# Fitting a helical minibinder to a DUF2313 domain-containing protein

How can a single helix grip a surface that mixes flexible methionines, small alanines and glycine, and scattered polar and charged groups? Its side chains must cover the nonpolar parts without crowding them or stranding a polar atom away from water. That is the problem posed by this site on a DUF2313 domain-containing protein from Cytophagales.

Target sequence: MNNSTEGVTLSSAFVKDIIDLYEGKDSYQRELKRMANGLDLSSAMKFVPMETYNSMCNWIESQIGQANTRRLGRKIGATAYSGMLANGLITSDASPKEMMEGLAKVASMMIKDPEGRGWEILETAPKHIIMRRTQTFNSTLQFGLIDELIRKTKAVSPKVEYVKSVADGDEFDEYKISWF

Starting binder, 75 residues: MTEEEKEELKKELERMLVILRFMINRTQKEMKKIAKDDDDDDDDNKKKYIKMMKKFLKELKEAMEMIKKLLKELQ

A model of the two together, with the target as the first chain:
């Protein structure tokens, strides 16, 4: 299975948003701008290489650590939630399953992957969901993003945990989302 | 236009709608944040920025309506 970002593009809004989050933190913002040099960030309608976005996110994690990167992922998740609502991909009373289906759909619209990689729902049960990410993405950010989204549902005491991880030598990251 | 080309155009138009709705939400959130900031010591620049964002928001909404119309015509 190919987990490369070759030929994968995403809305430039993703790159611009990361740069803008570091307004006032000049050394971080300067480095992120350097990494994005030459990209057209003039409009969210412009698509840019996902490899650049992933490199920026990985660099951020190397600077701020895993816990802070999960918090950043939660901020990105809150933005995704608002956009998913506005697009009718979910409702405000979305179930955990409906939320994860909305995530998979919106990601497929915001990211152009010629091999159709993305989110897969591997298992749905009364009290958990298992999700696989077949497209390369910063694993820690995705953890935080999913954590925020499940917390926007009525799931009681939700938890996210890895069941497989690329960092541990697995082919793909797989997350178990559970609740009471 | 072939059926394949028509389907690809529909797909791209739908993608544009998703992105436009994200842009609208982001712009509205920023306007609310700036409107609540009582500590800004440059009220004139704040007013200019909000006016610019309102114009941008109107343009985004007009673009959305145009794309919805095009999608209807491609049915």
């Amino acid at each position: 299975m190919n987990n490369s970002t070759e030929g994968v593009t995403l809305s430039s809004a993703f790159v611009k948003d990361i740069i803008d989050l570091y307004e006032g933190k000049d050394s971080y913002q300067r480095e992120l701008k350097r990494m994005a040099n030459g990209l057209d960030l003039s409009s969210a309608m412009k698509f840019v290489p996902m490899e650049t976005y992933n490199s920026m996110c990985n660099w951020i994690e190397s600077q701020i650590g895993q816990a802070n990167t999960r918090r950043l992922g939660r901020k990105i998740g809150a933005t995704a939630y608002s956009g998913m609502l506005a697009n009718g991909l979910i409702t405000s009373d979305a179930s955990p399953k409906e939320m994860m289906e909305g995530l998979a759909k919106v990601a497929s619209m915001m990211i152009k992957d010629p091999e159709g990689r993305g989110w897969e729902i591997l298992e749905t049960a009364p009290k958990h969901i298992i999700m696989r990410r077949t497209q390369t993405f910063n694993s820690t950010l995705q953890f935080g993003l999913i954590d925020e989204l499940i917390r926007k549902t009525k799931a009681v005491s939700p938890k996210v945990e890895y069941v497989k991880s690329v960092a541990d030598g697995d082919e793909f990251d797989e997350y178990k989302i559970s609740w009471f | 236009m072939t059926e394949e080309e028509k389907e690809e155009l529909k797909k791209e138009l739908e993608r544009m709608l998703v992105i436009l709705r994200f842009m609208i939400n982001r712009t509205q959130k920023e306007m609310k944040k700036i409107a609540k900031d009582d500590d800004d010591d440059d009220d004139d620049n704040k007013k200019k920025y909000i006016k610019m964002m309102k114009k941008f928001l109107k343009e985004l909404k007009e673009a959305m309506e145009m794309i919805k119309k095009l999608l209807k015509e491609l049915q």

The binder meets the target through its first helix. Its Ile19 lies against target Ala44, Met45, Phe47 and Met110, and its Phe22 against target Ala80, Gly83 and Val106. Salt bridges flank this patch, joining binder Glu12 to target Lys112 and binder Arg26 to target Asp17.

All structures and binding effects described here are predicted by computation rather than measured in a laboratory. Each step applies swaps to the binder and is compared with the best design so far.

## Step 1: Arg21→Leu + Asn25→Gln

This pair ranks worse than the starting design. Arg21 both touches and hydrogen-bonds to target Asn87, whereas leucine can only touch it, and the backbone hydrogen bond from binder Val18 to Asn87 also disappears. Gln25 reaches the backbone of target Ser82, which Asn25 only grazes, but that new bond apparently does not make up for the losses. Neither swap is kept.

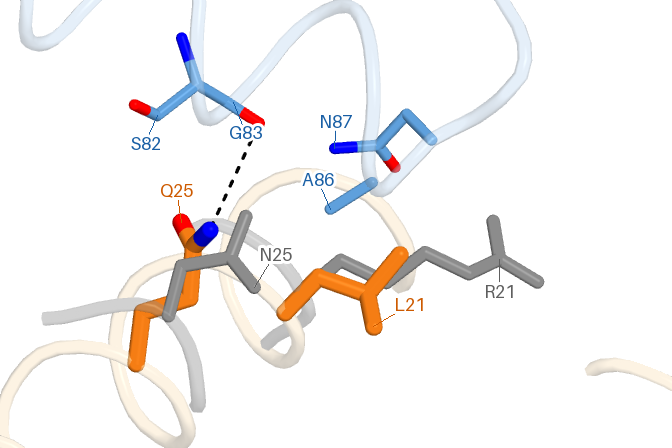
Arg21→Leu and Asn25→Gln near target Ser82, Gly83, Ala86 and Asn87, with old side chains in gray, new ones in orange and target residues in blue. The close-ups each come from a single predicted structure, whose polar contacts are dashed; the text follows the consensus of the predictions, so the two can differ.

## Step 2: Leu17→Val + Val18→Lys

These swaps are predicted to be very damaging, and the binder no longer has a reliable placement on the target. Val18 sits against target Asn87 and Met109, so lysine may bring a charge into a partly buried spot. Binder Leu17 only brushes Asn87, but valine favors helices less and could contribute too.

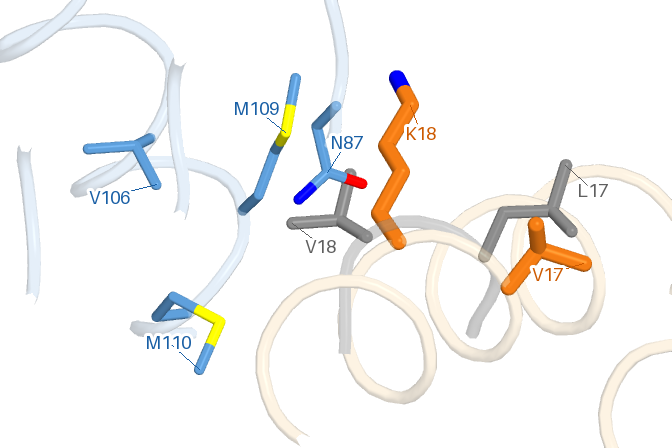
Val18→Lys and Leu17→Val, with target Asn87, Val106, Met109 and Met110.

## Step 3: Leu17→Pro + Ile19→Met

The design ranks far worse, with no dependable model of the complex. Proline lacks the backbone NH that a helix needs and probably distorts the binding helix. Methionine also replaces the compact, branched Ile19 at the center of the nonpolar patch, although its effect cannot be separated from that of proline.

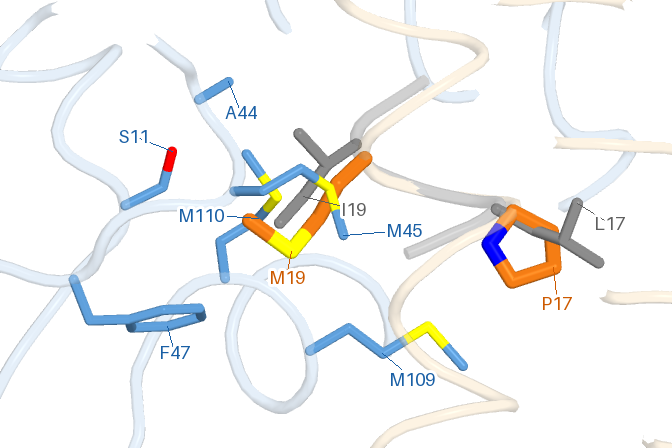
Ile19→Met and Leu17→Pro, with target Ala44, Met45, Phe47 and Met110.

## Step 4: Ile19→Leu + Leu20→Tyr

A strongly damaging effect is predicted, and the binding arrangement becomes uncertain. Leucine matches isoleucine in size but branches farther from the backbone, which may spoil the fit against target Phe47 and Met110. Alternatively, tyrosine may be too bulky where Leu20 rests on target Met45.

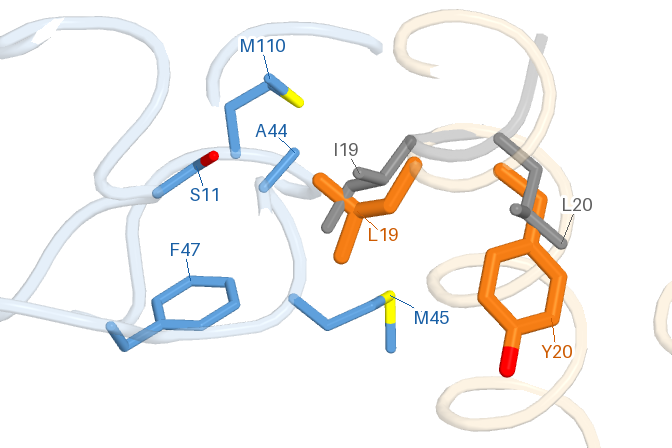
Ile19→Leu and Leu20→Tyr beside target Ala44, Met45, Phe47 and Met110.

## Step 5: Glu12→Gln + Val18→Ser

This combination ranks far worse and yields no trustworthy docked structure. Neutral glutamine cannot reproduce the salt bridge from Glu12 to target Lys112, and serine offers target Met109 much less nonpolar surface than valine does. Either loss could matter.

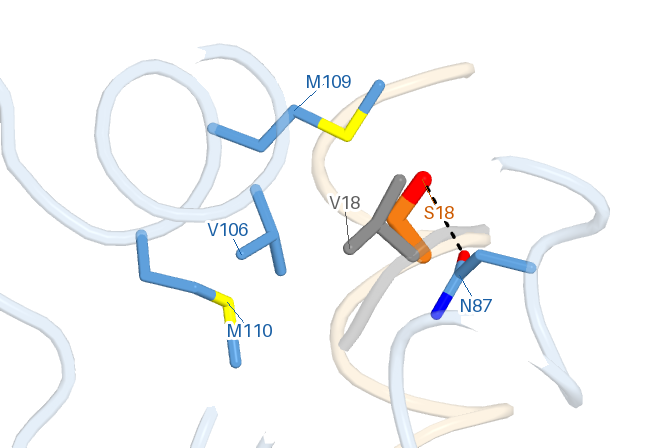
Val18→Ser near target Asn87, Val106, Met109 and Met110.

## Step 6: Met16→Phe + Arg21→Glu

The prediction is severely damaging, leaving the binder's position unresolved. A rigid ring replaces the adaptable Met16 against target Met45, while the charge beside target Asn87 is reversed. Crowding or an ill-suited carboxylate is plausible, but there are no new contacts to decide between them. The starting design remains the best so far.

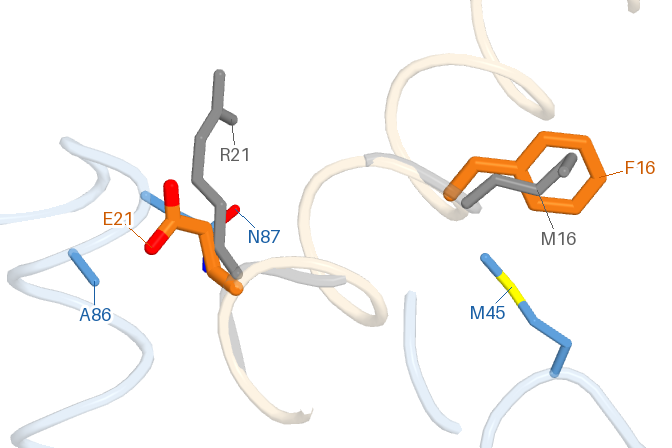
Arg21→Glu and Met16→Phe, with target Met45, Ala86 and Asn87.

## Step 7: Arg21→Val + Phe56→Lys

Together these swaps are predicted to be advantageous. Valine gives up arginine's hydrogen bond to target Asn87 but nestles against both Ala86 and Asn87, suggesting that a compact nonpolar group suits this spot. That hydrogen bond thus appears dispensable. Position 56, on the second helix, makes no lasting target contact as either residue, so any contribution from it is probably indirect. Both swaps are carried forward.

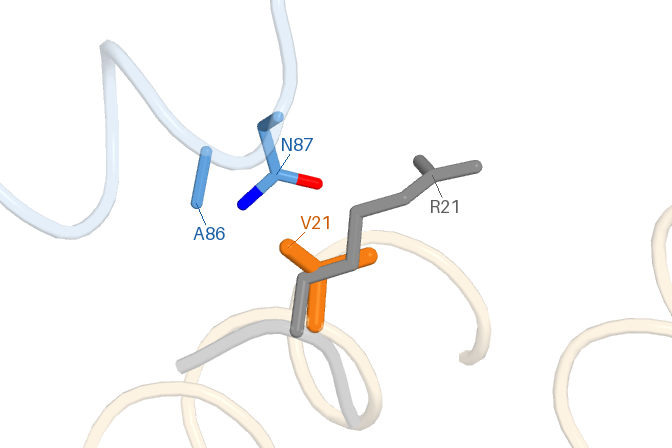
Arg21→Val next to target Ala86 and Asn87.

## Step 8: Arg15→His + Val18→Ile

The result ranks far worse than the new best design, and no convincing complex emerges. Arg15 lays its long chain against target Phe47, Met109 and Lys112 and hydrogen-bonds to the backbone of Ser108 and Met109. Histidine is probably too short to do both jobs. Isoleucine is a modest enlargement at position 18, but it is not tested alone.

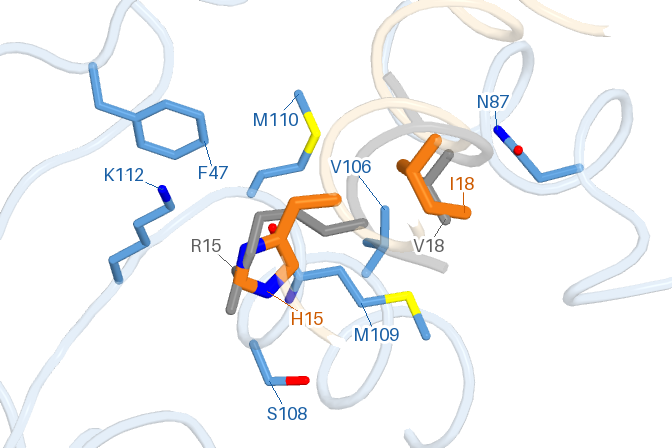
Arg15→His and Val18→Ile, with target Phe47, Asn87, Ser108, Met109 and Lys112.

## Step 9: Arg15→Tyr + Val21→Ser

This pair is predicted to be highly damaging, with the binder's placement again in doubt. Tyrosine is long but cannot mimic arginine's flexible array of hydrogen-bond donors. Serine, meanwhile, removes nonpolar surface that Val21 presents to target Ala86. Both swaps are dropped.

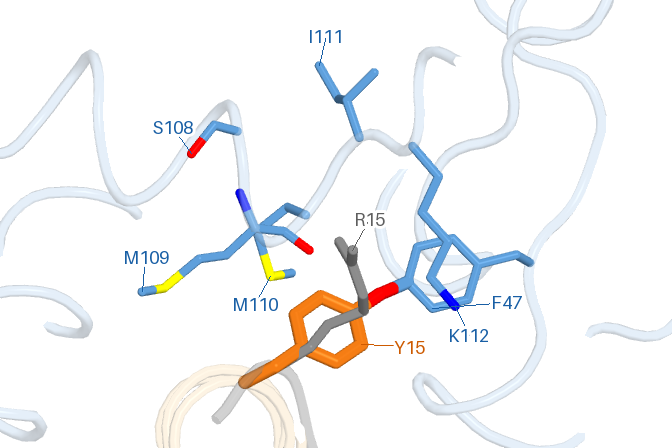
Arg15→Tyr near target Phe47, Ser108, Met109, Met110 and Lys112.

## Step 10: Phe22→Trp + Glu30→Arg

These swaps rank better. Tryptophan keeps phenylalanine's contacts with target Ala80, Gly83 and Val106 and extends to Phe14, Thr79 and Met110. Alanine and glycine take up little space, which likely leaves room for the larger ring system.

Glu30 has no steady partner, but Arg30 forms a salt bridge with target Asp17, and binder Arg26 now also touches target Thr79. Packing and charge pairing may both help, and both swaps join the best design so far.

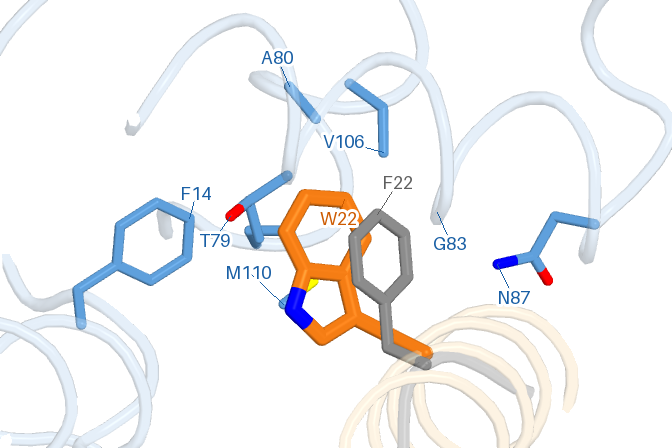
Phe22→Trp among target Phe14, Thr79, Ala80, Gly83, Val106 and Met110.

## Step 11: Glu14→Leu + Val21→Leu

The design ranks far worse. Leu21 retains contact with target Asn87 but not Ala86, and binder Asn25 loses a hydrogen bond that it has by now formed with target Ser82. Leu14 gives up the faint touch of Glu14 on target Met109. As in step 1, leucine at position 21 misses Ala86, hinting that valine's shape matters more than added bulk.

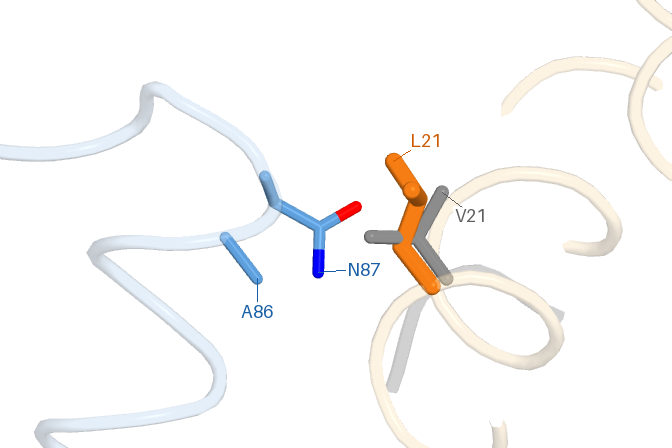
Val21→Leu beside target Ala86 and Asn87.

## Step 12: Met16→Gln + Val18→Phe

An advantageous effect is predicted for this pair. Phe18 preserves the backbone hydrogen bond to target Asn87 and the packing against Asn87 and Met109, while its ring reaches target Leu89, Val106 and Met110. It seems to fill a nonpolar hollow that valine leaves partly empty. Gln16 rests on target Met45 just as methionine does. The contacts point toward Phe18, though the swaps are not separated, and both are kept.

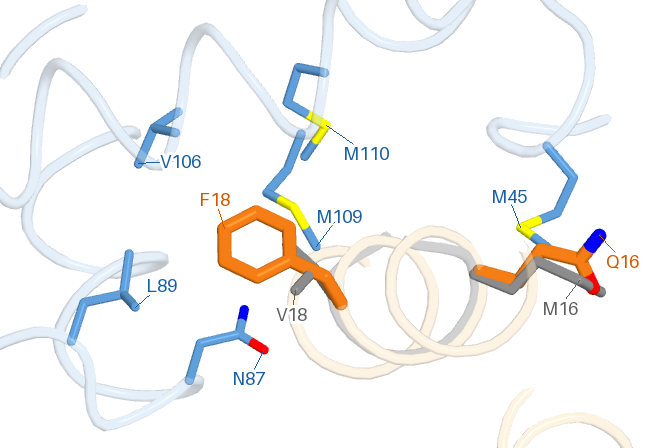
Val18→Phe and Met16→Gln, with target Met45, Asn87, Leu89, Val106, Met109 and Met110.

## Step 13: Gln16→Lys + Trp22→Val

This variant ranks worse. Lys16 still lies against target Met45, but Val22 only skims target Gly83 and Asn87, abandoning the broad surface that tryptophan covers. Binder Asn25 loses its hydrogen bonds to target Ser82, and binder Arg26 leaves target Thr79. A new bond from binder Lys29 to Ser82 apparently cannot compensate.

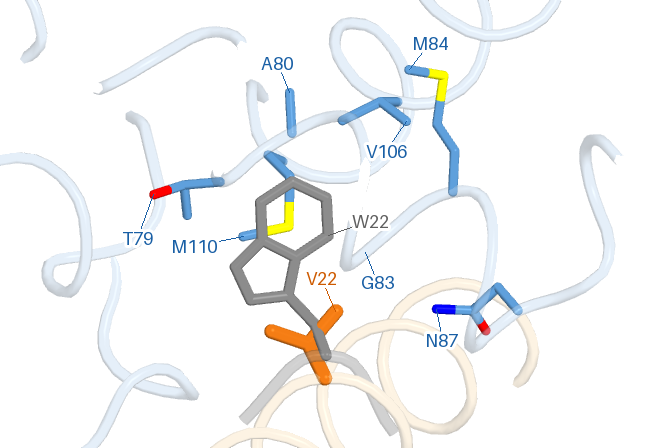
Trp22→Val, with target Thr79, Ala80, Gly83, Asn87, Val106 and Met110.

## Step 14: Phe18→Val + Asn25→Met

The swaps are predicted to be very damaging. Returning to valine forfeits the contacts of position 18 with target Leu89, Val106 and Met110. Met25 touches target Ser82 and Gly83 but cannot replace asparagine's hydrogen bonds to the Ser82 side chain and backbone. Farther along the helix, binder Arg26, Lys29 and Arg30 lose contacts with target Thr79, Ser82 and Asp17, respectively, suggesting that this whole end loosens.

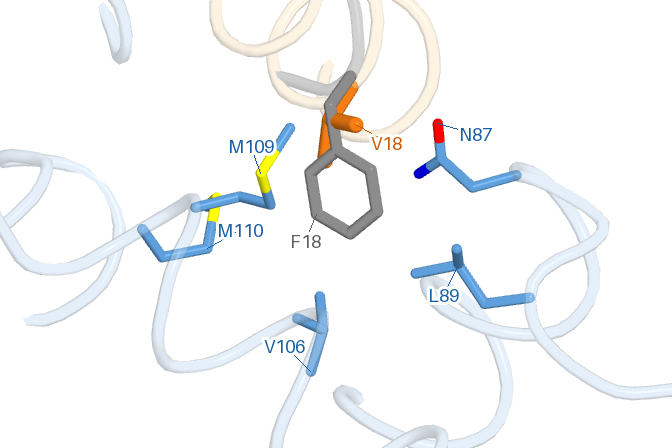
Phe18→Val near target Asn87, Leu89, Val106, Met109 and Met110.

## Step 15: Lys29→Arg + Lys48→Arg

Both swaps together are predicted to be tolerated, ranking about level with the best design so far. Arg29 maintains contact with target Ser82 and adds a hydrogen bond, which may be worth little at an edge where water competes. Position 48, on the second helix, has no persistent target contact before or after. Neither swap is adopted.

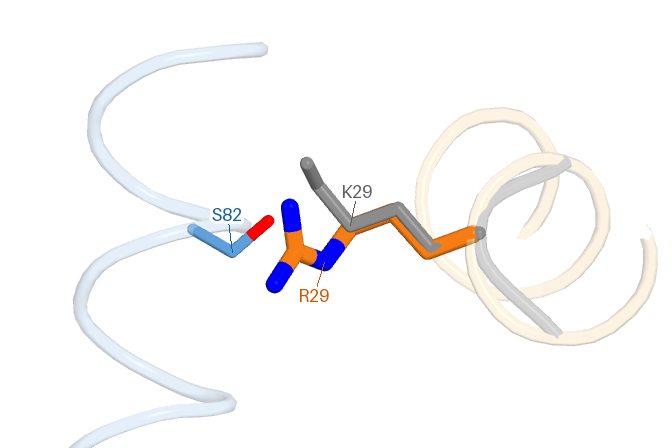
Lys29→Arg beside target Ser82.

## Step 16: Arg15→Met + Trp22→Met

This design ranks far worse, and the binder shifts on the target. Met15 finds nonpolar neighbors in target Met45, Phe47, Met109 and Met110 but cannot make arginine's hydrogen bonds to the target backbone. Met22 settles against target Ala13, Phe14 and Thr79, while binder Phe18 leaves target Asn87 for Ala80 and Gly83. The salt bridge from binder Glu12 to target Lys112 breaks. Nonpolar contact alone seems insufficient to hold the helix in register.

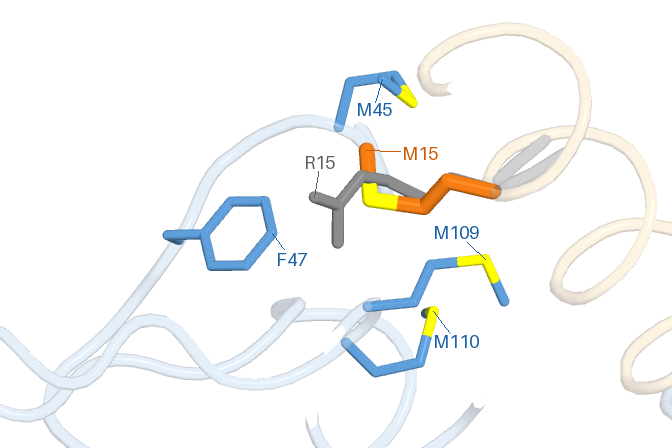
Arg15→Met near target Met45, Phe47, Met109 and Met110, with the old binder laid onto the new pose.

## Step 17: Phe18→Tyr + Leu20→Ile

These conservative swaps are predicted to be strongly damaging. Tyr18 has the same target partners as phenylalanine, while Ile20 scarcely reaches target Met45. Binder Trp22 moves off target Thr79, Ala80 and Gly83 toward Ala13 and Ala44. The added hydroxyl may crowd the space between the two aromatic side chains, or weaker packing at position 20 may let the helix roll. Neither swap is kept.

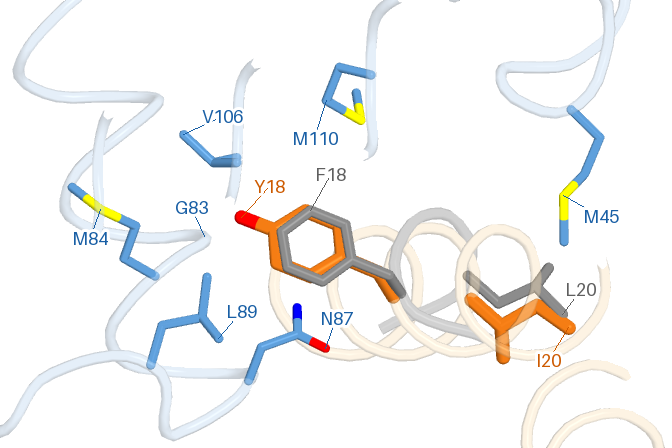
Phe18→Tyr and Leu20→Ile, with target Met45, Gly83, Asn87, Leu89, Val106 and Met110.

## The final design

The best design overall comes from step 12 and carries Met16→Gln + Val18→Phe + Arg21→Val + Phe22→Trp + Glu30→Arg + Phe56→Lys. It ranks far better than the start, and its interface is predicted with confidence.

Final binder: MTEEEKEELKKELERQLFILVWMINRTQKRMKKIAKDDDDDDDDNKKKYIKMMKKKLKELKEAMEMIKKLLKELQ

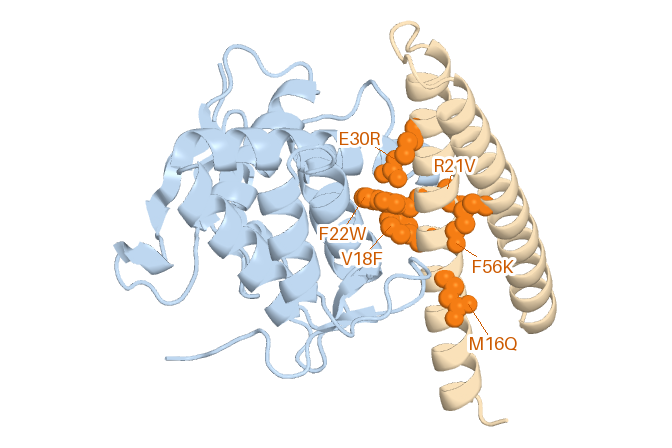
The whole final complex, with the target in pale blue, the binder in pale orange and side chains that differ from the start as orange spheres.

## What this target wants from a binder

The predictions favor a nonpolar center built on binder Phe18, Ile19 and Trp22. Phenylalanine reaches target Leu89, Val106, Met109 and Met110, isoleucine fits against Ala44, Met45, Phe47 and Met110, and tryptophan covers Thr79, Ala80 and Gly83. Alongside them, compact binder Val21 suits target Ala86 and Asn87, while binder Leu20 and Met23 rest on target Met45 and Ala44. Position 16 can be polar, as glutamine shows.

Polar contacts are favored at both ends. At one, binder Arg15 bonds to the backbone of target Ser108 and Met109, and binder Glu12 pairs with target Lys112. At the other, binder Asn25 bonds to target Ser82, and binder Arg26 and Arg30 pair with target Asp17.

The predictions argue against replacing Arg15 or Ile19, shrinking the aromatics at 18 and 22, placing a charge or hydroxyl at 18, using leucine at 21, or putting proline in the binding helix. Because every step changes two residues, these preferences are inferences from paired swaps and their modelled contacts.